The target is ribosome-binding factor A from Bacteroidota: MTTTRQHKVSRLLQKELGDYFQRQGSALTGGKMITVTVVRISPDLGVAKVYLSVFPGENAKEAVQAISDKAGLVRSELGNKLRNQLRHIPEFAFFLDDSLDYIDRIEDLLKDE

The starting design is a 72-residue helical minibinder: SDADEYSRAMLRWLARIFKHKFRQGFLDNAMRHARRGVRQLRRRQRRRFIRFLRRLARRYGSPELYRRVKQL

The two are predicted to dock like this:
């Protein structure tokens, strides 16, 4: 039961966390590329579950743990940027997302049209 | 070689991420992934990735995506 408000906040956070990890993900994880794939927010807007894709994939769980250890910093930086758009920024919980590994065959993308 | 394998893995990862972000309507974020990836791919794989982006822009009818891809 996702409300319009939950959906709007989830899309905003997915965009803003995506931009944040594009700039900071390597520093936070010792060289990994970090992508936010989905954000699911609780009905009371108190917690956002943030799913992360990690490249290269070795030690990806350790990379997500490193980000989780700094969740308060991430929340503070997002809160400062978004203070005029959100009255309350949720707590972030970070999870590894490996679902992209089976989405599409890449070889079709390498062929000429 | 190991460097060629890394470039292929990077290309596959970037293509999946770009398609995912584009489907979600996050064009600026998708283009950031594309620019970052183009800088890191070897020349042959770079051409293939740019070609993929051009096909995506034609298939989904996005003039802005097409314009940005031409600037890569």
């Amino acid at each position: 039961m996702t409300t319009t408000r939950q959906h709007k906040v989830s899309r905003l956070l997915q965009k803003e966390l995506g931009d944040y990890f594009q700039r900071q993900g390597s520093a936070l994880t010792g060289g990994k590329m970090i992508t936010v794939t989905v954000v699911r927010i609780s009905p009371d807007l108190g917690v956002a579950k943030v799913y992360l894709s990690v490249f290269p994939g070795e030690n990806a769980k350790e990379a997500v743990q490193a980000i989780s250890d700094k969740a308060g910093l991430v929340r503070s930086e997002l809160g400062n940027k978004l203070r005029n758009q959100l009255r309350h920024i949720p707590e972030f919980a970070f999870f590894l997302d490996d679902s992209l590994d089976y989405i599409d065959r890449i070889e079709d993308l390498l062929k000429d049209e | 070689s190991d460097a060629d394998e890394y470039s292929r893995a990077m290309l596959r990862w970037l293509a999946r991420i770009f398609k995912h972000k584009f489907r979600q309507g996050f064009l600026d974020n998708a283009m950031r992934h594309a620019r970052r990836g183009v800088r890191q791919l070897r020349r042959r794989q770079r051409r293939r990735f740019i070609r993929f982006l051009r096909r995506l822009a034609r298939r989904y009818g996005s003039p802005e995506l097409y314009r940005r891809v031409k600037q890569l």

The site spans the target's strands, including M33, T35, T37, S53 and F55, and two largely helical stretches, R11 to Q22 and L100 to E113. The binder's first helix lies against the strands, its second approaches target Q22, and its third meets target L109.

All structures and binding outcomes here come from computation, not measurement. Each candidate is compared with its parent, the best design so far, and mutations always refer to the binder.

## Candidate 1

Can one positive side chain replace another in helix 3, with R55→K? The swap ranks worse. Arginine hydrogen-bonds to the backbone of target L109, which the shorter lysine may struggle to reach, though the candidate has no reliable pose to confirm this.

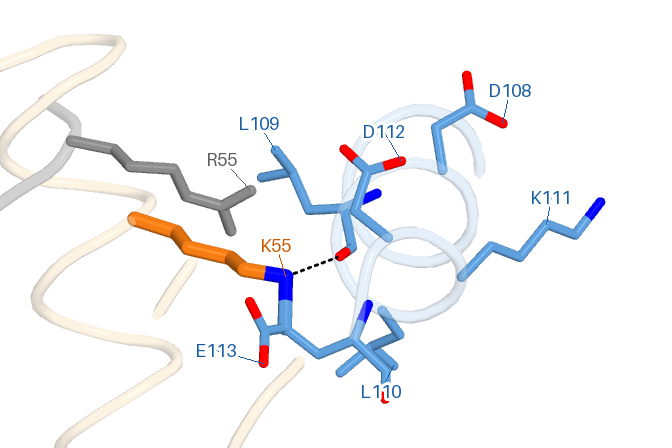
R55→K beside target D108 to E113, with the old side chain gray, the new one orange and target residues blue. Here and below, any dashes link polar atoms that lie close in one sampled model; the description keeps to bonds found in a majority of the models.

## Candidate 2

What does W13→A + R58→K do? It is predicted to diminish binding. In helix 1, W13 rests against target M33, T35, S53, V54 and F55 and hydrogen-bonds to S53, while R58 in helix 3 has no lasting contact. Losing the ring is the likelier cause, but the mutations come together and the new pose is uncertain.

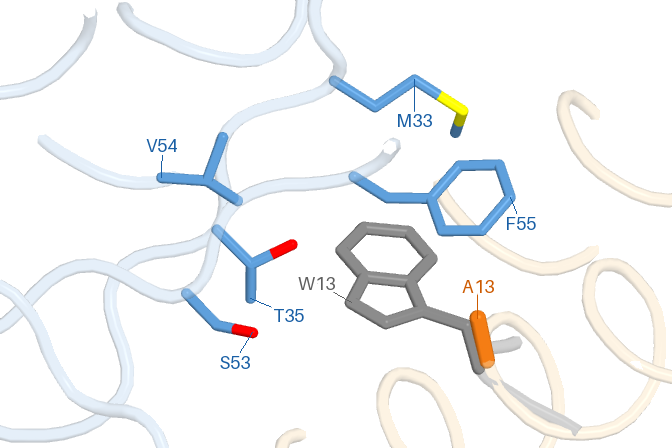
W13→A, laid onto the parent's pose, near target M33, T35 and S53 to F55.

## Candidate 3

How does F52→V fare in helix 3? Affinity is expected to be reduced. Phenylalanine leans on target L109, and valine may be too short to do so. No dependable pose emerges to check this.

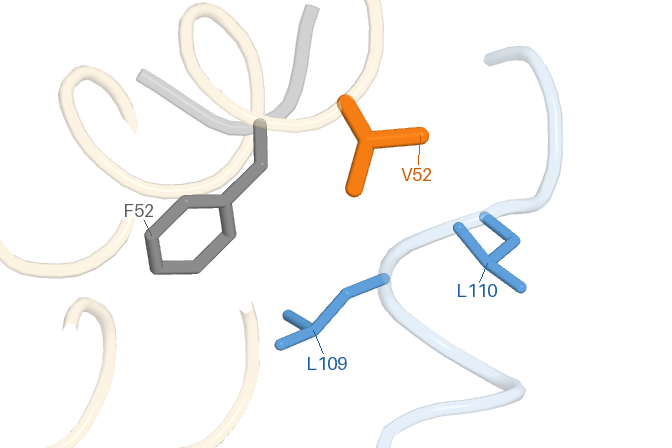
F52→V, laid onto the parent's pose, beside target L109 and L110.

## Candidate 4

What about a different aromatic ring, W13→Y? This ranks far better and becomes the parent. Tyrosine keeps most of the strand packing and the hydrogen bond to target S53, adding bonds to target T35 and the S53 backbone. Its hydroxyl plausibly suits these polar groups.

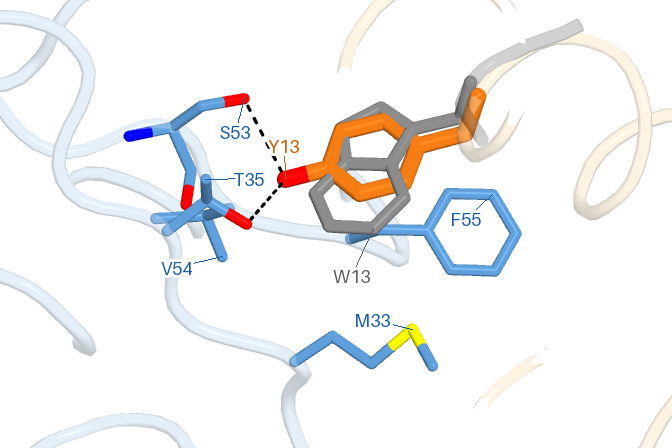
W13→Y among target M33, T35 and S53 to F55.

## Candidate 5

Does H33→V in helix 2 matter? It is predicted to diminish binding. Histidine only grazes target Q22 and T35, and valine holds no contact. Binder H20 and Q24 also lose hydrogen bonds, so the cost may be indirect.

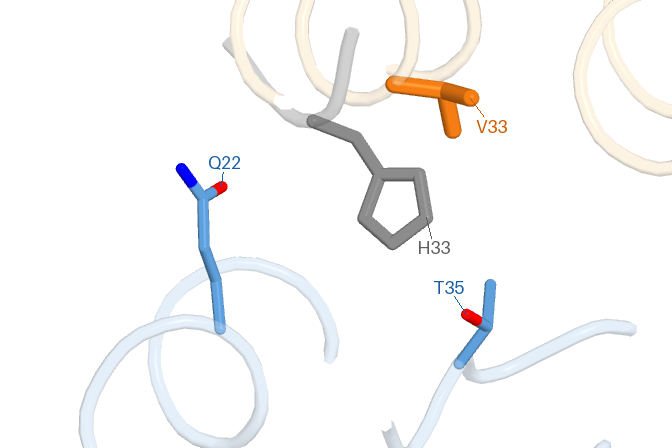
H33→V near target Q22 and T35.

## Candidate 6

What follows from L14→V in helix 1? The candidate ranks worse. Leucine brushes target M33, whereas valine makes no stable contact. With gains as well as a loss elsewhere, the contacts do not explain the result.

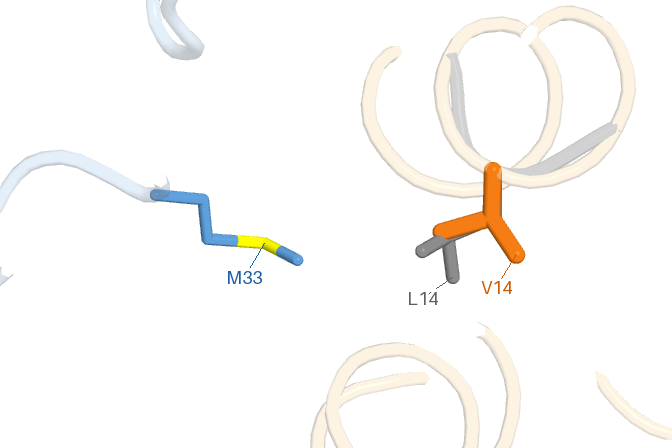
L14→V near target M33.

## Candidate 7

How does helix 2 respond to R32→S + R36→Q? The pair is expected to enhance affinity and is carried forward. Position 32 trades a salt bridge with target D19 for hydrogen bonds to target Q22. Position 36 keeps its bond to the Q22 backbone and adds packing and a bond to its side chain. Neutral polar groups seem to suit this glutamine, though neither mutation can be credited alone.

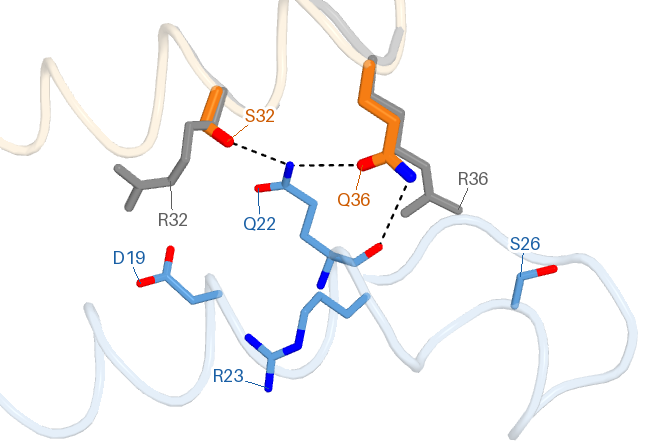
R32→S + R36→Q beside target D19, Q22, R23 and S26.

## Candidate 8

What happens if Y13→W now restores tryptophan? It is predicted to boost binding, giving a new parent. The ring gives up hydrogen bonds to target T35 and the S53 backbone but gains packing on M33 and T35, while binder K21 engages target T35 and V36. The preferred ring may depend on the altered helix 2, although the contacts do not fully explain the reversal.

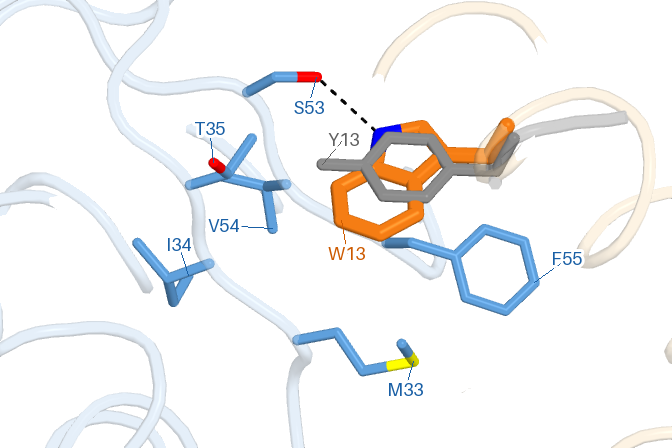
Y13→W among target M33 to T35 and S53 to F55.

## Candidate 9

What does a charge do in the loop after helix 1, with F26→E? It ranks worse. Phenylalanine lies against target R11, Q14 and K15, whereas glutamate touches only R11, forming a salt bridge. Covering the carbon-rich stems of these polar residues appears to be worth more than pairing charges.

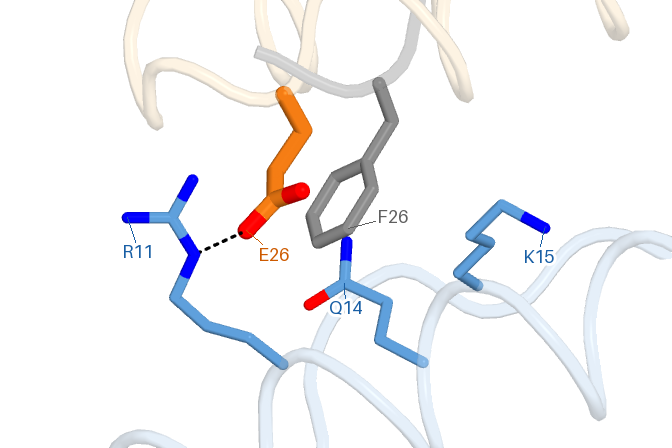
F26→E beside target R11, Q14 and K15.

## Candidate 10

And the combination F26→E + L56→F? It is expected to reduce affinity. Glutamate again reaches only target R11, now without the salt bridge. In helix 3, either residue at 56 meets target L109, so the larger ring finds no new partner to offset the loop's loss.

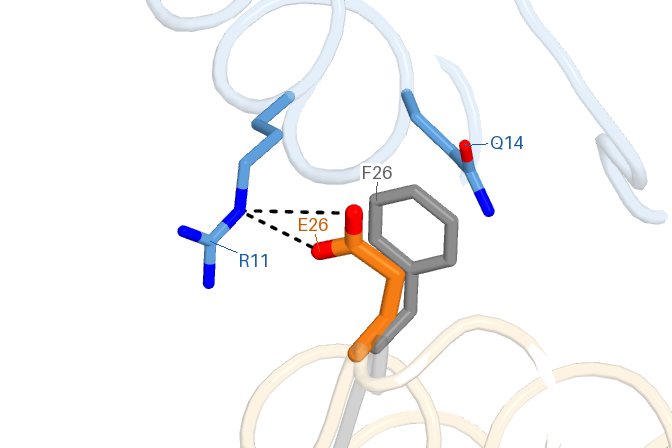
F26→E near target R11 and Q14, with the parent laid onto the new pose.

## Candidate 11

Where does K21→F + G25→Y rank? It ranks far worse. At 21 in helix 1, phenylalanine still touches target T35 but cannot reproduce lysine's hydrogen bonds to T35 and the V36 backbone. In the loop, glycine skims target R11 and tyrosine finds no steady partner. Neighbouring binder Q24 loses its hydrogen bonds too, and either mutation could be responsible.

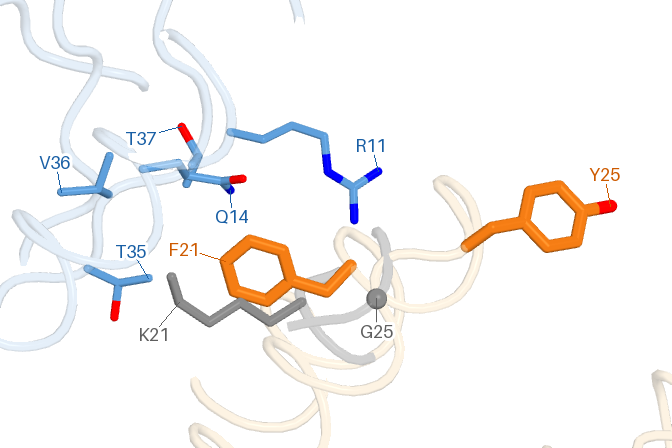
K21→F + G25→Y near target R11, Q14 and T35 to T37.

## Candidate 12

What does Q24→I do at the end of helix 1? It is predicted to diminish binding sharply. The backbone bond to target R11 survives, but isoleucine cannot make glutamine's hydrogen bonds to target Q14 and the T37 backbone. That bridge between target helix and strand is probably important.

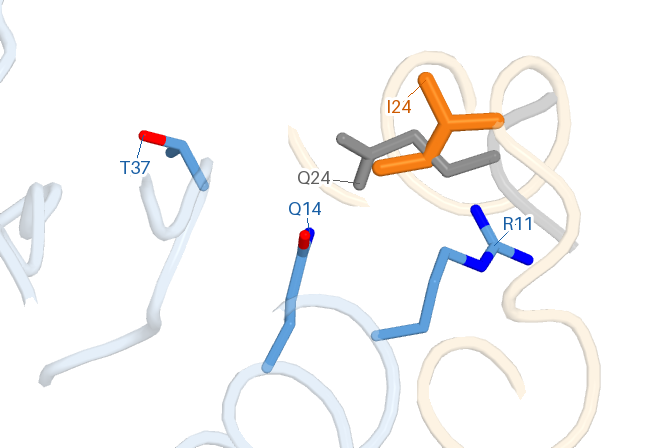
Q24→I beside target R11, Q14 and T37.

## Candidate 13

How does A9→E + F52→L compare? A large reduction in affinity is expected. Position 9 in helix 1 still meets target F55, but now sets a charge against that nonpolar ring. Leucine at 52 keeps target L109 and L110 while losing I106. Both changes may contribute.

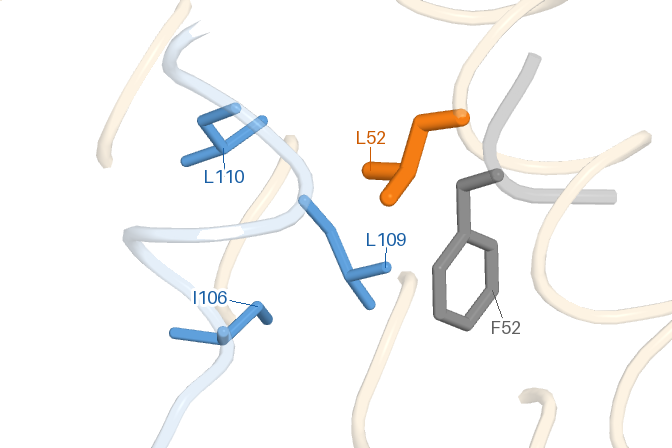
F52→L beside target I106, L109 and L110.

## Candidate 14

Is H20→N an even exchange in helix 1? No, it ranks far worse. Histidine hydrogen-bonds to the target's T37 backbone and nestles against T37 and L100. Asparagine only brushes target T37 and Y102, suggesting that polarity without the ring's reach and shape is insufficient.

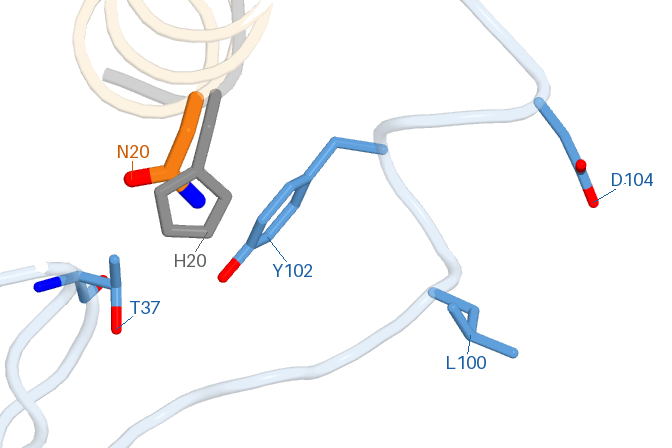
H20→N near target T37, L100, Y102 and D104.

## Candidate 15

What comes of S32→N + R55→I? Together they are predicted to diminish binding greatly. Asparagine adds hydrogen bonds to serine's packing on target Q22. Isoleucine, however, loses all of arginine's contacts, including bonds to the target's L109 and K111 backbones and a salt bridge with E113. Position 55 is the likelier cause, consistent with R55→K, though it is not isolated here.

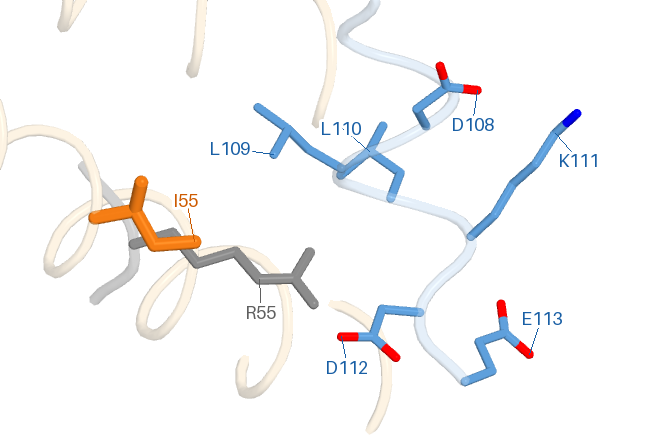
R55→I beside target D108 to E113.

## Candidate 16

How does the loop take G25→W? The candidate ranks far worse. Glycine has only a glancing contact with target R11, and the mutant cannot be placed reliably. As with tyrosine here, a bulky residue may disturb a turn that relies on glycine's flexibility.

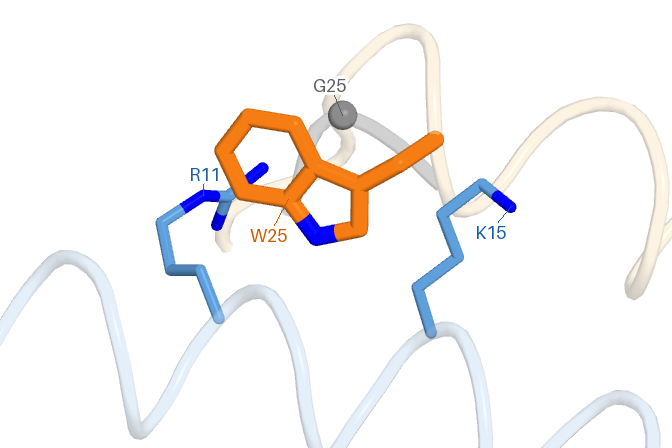
G25→W, laid onto the parent's pose, near target R11 and K15.

## Candidate 17

What is the effect of W13→T + F26→H? It is expected to reduce affinity greatly. Threonine hardly reaches target S53 and F55 on the patch tryptophan covers, and histidine loses phenylalanine's hold on target R11, Q14 and K15. The binder shifts position, plausibly because both anchors change at once.

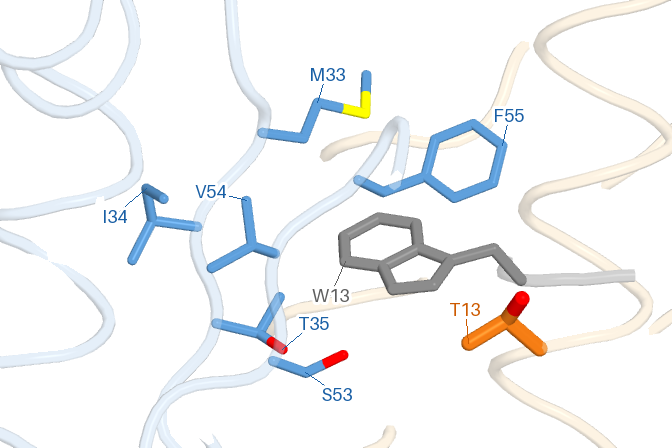
W13→T near target M33 to T35 and S53 to F55.

## The final design

The best design overall is candidate 8: SDADEYSRAMLRWLARIFKHKFRQGFLDNAMSHARQGVRQLRRRQRRRFIRFLRRLARRYGSPELYRRVKQL

It ranks far better than the start, yet differs only by R32→S + R36→Q, since position 13 returns to tryptophan.

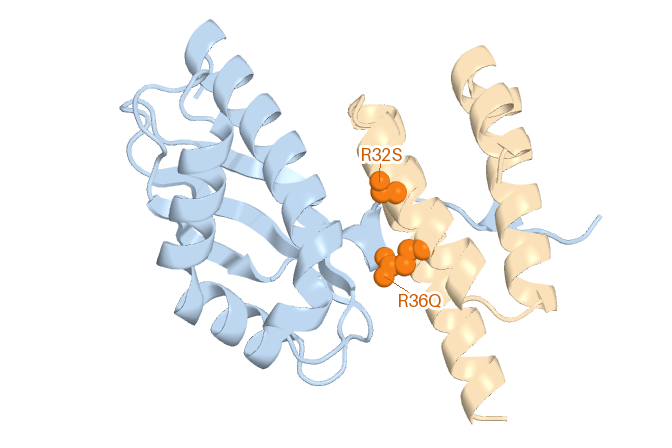
The final complex, with the target pale blue, the binder pale orange and side chains that differ from the start as orange spheres.

The predictions favor a large aromatic residue at binder position 13 against the target's strands: tryptophan alongside S32 and Q36, though tyrosine leads when those are arginines. They also favor phenylalanine at 26 across target R11, Q14 and K15, and at 52 against target I106, L109 and L110.

Around these rings, they favor specific polar contacts. Binder H20 and Q24 bond to the target's T37 backbone, binder R55 holds the target's C-terminal end, and binder K21 probably helps along the strand. In helix 2, the neutral pair at 32 and 36 and histidine at 33 face target Q22.

The changes to avoid, by these predictions, are shrinking the aromatic anchors or L14, putting bulk at G25, trading the ring at 26 for a negative charge, and replacing H20, Q24, H33 or R55 with shorter or nonpolar side chains.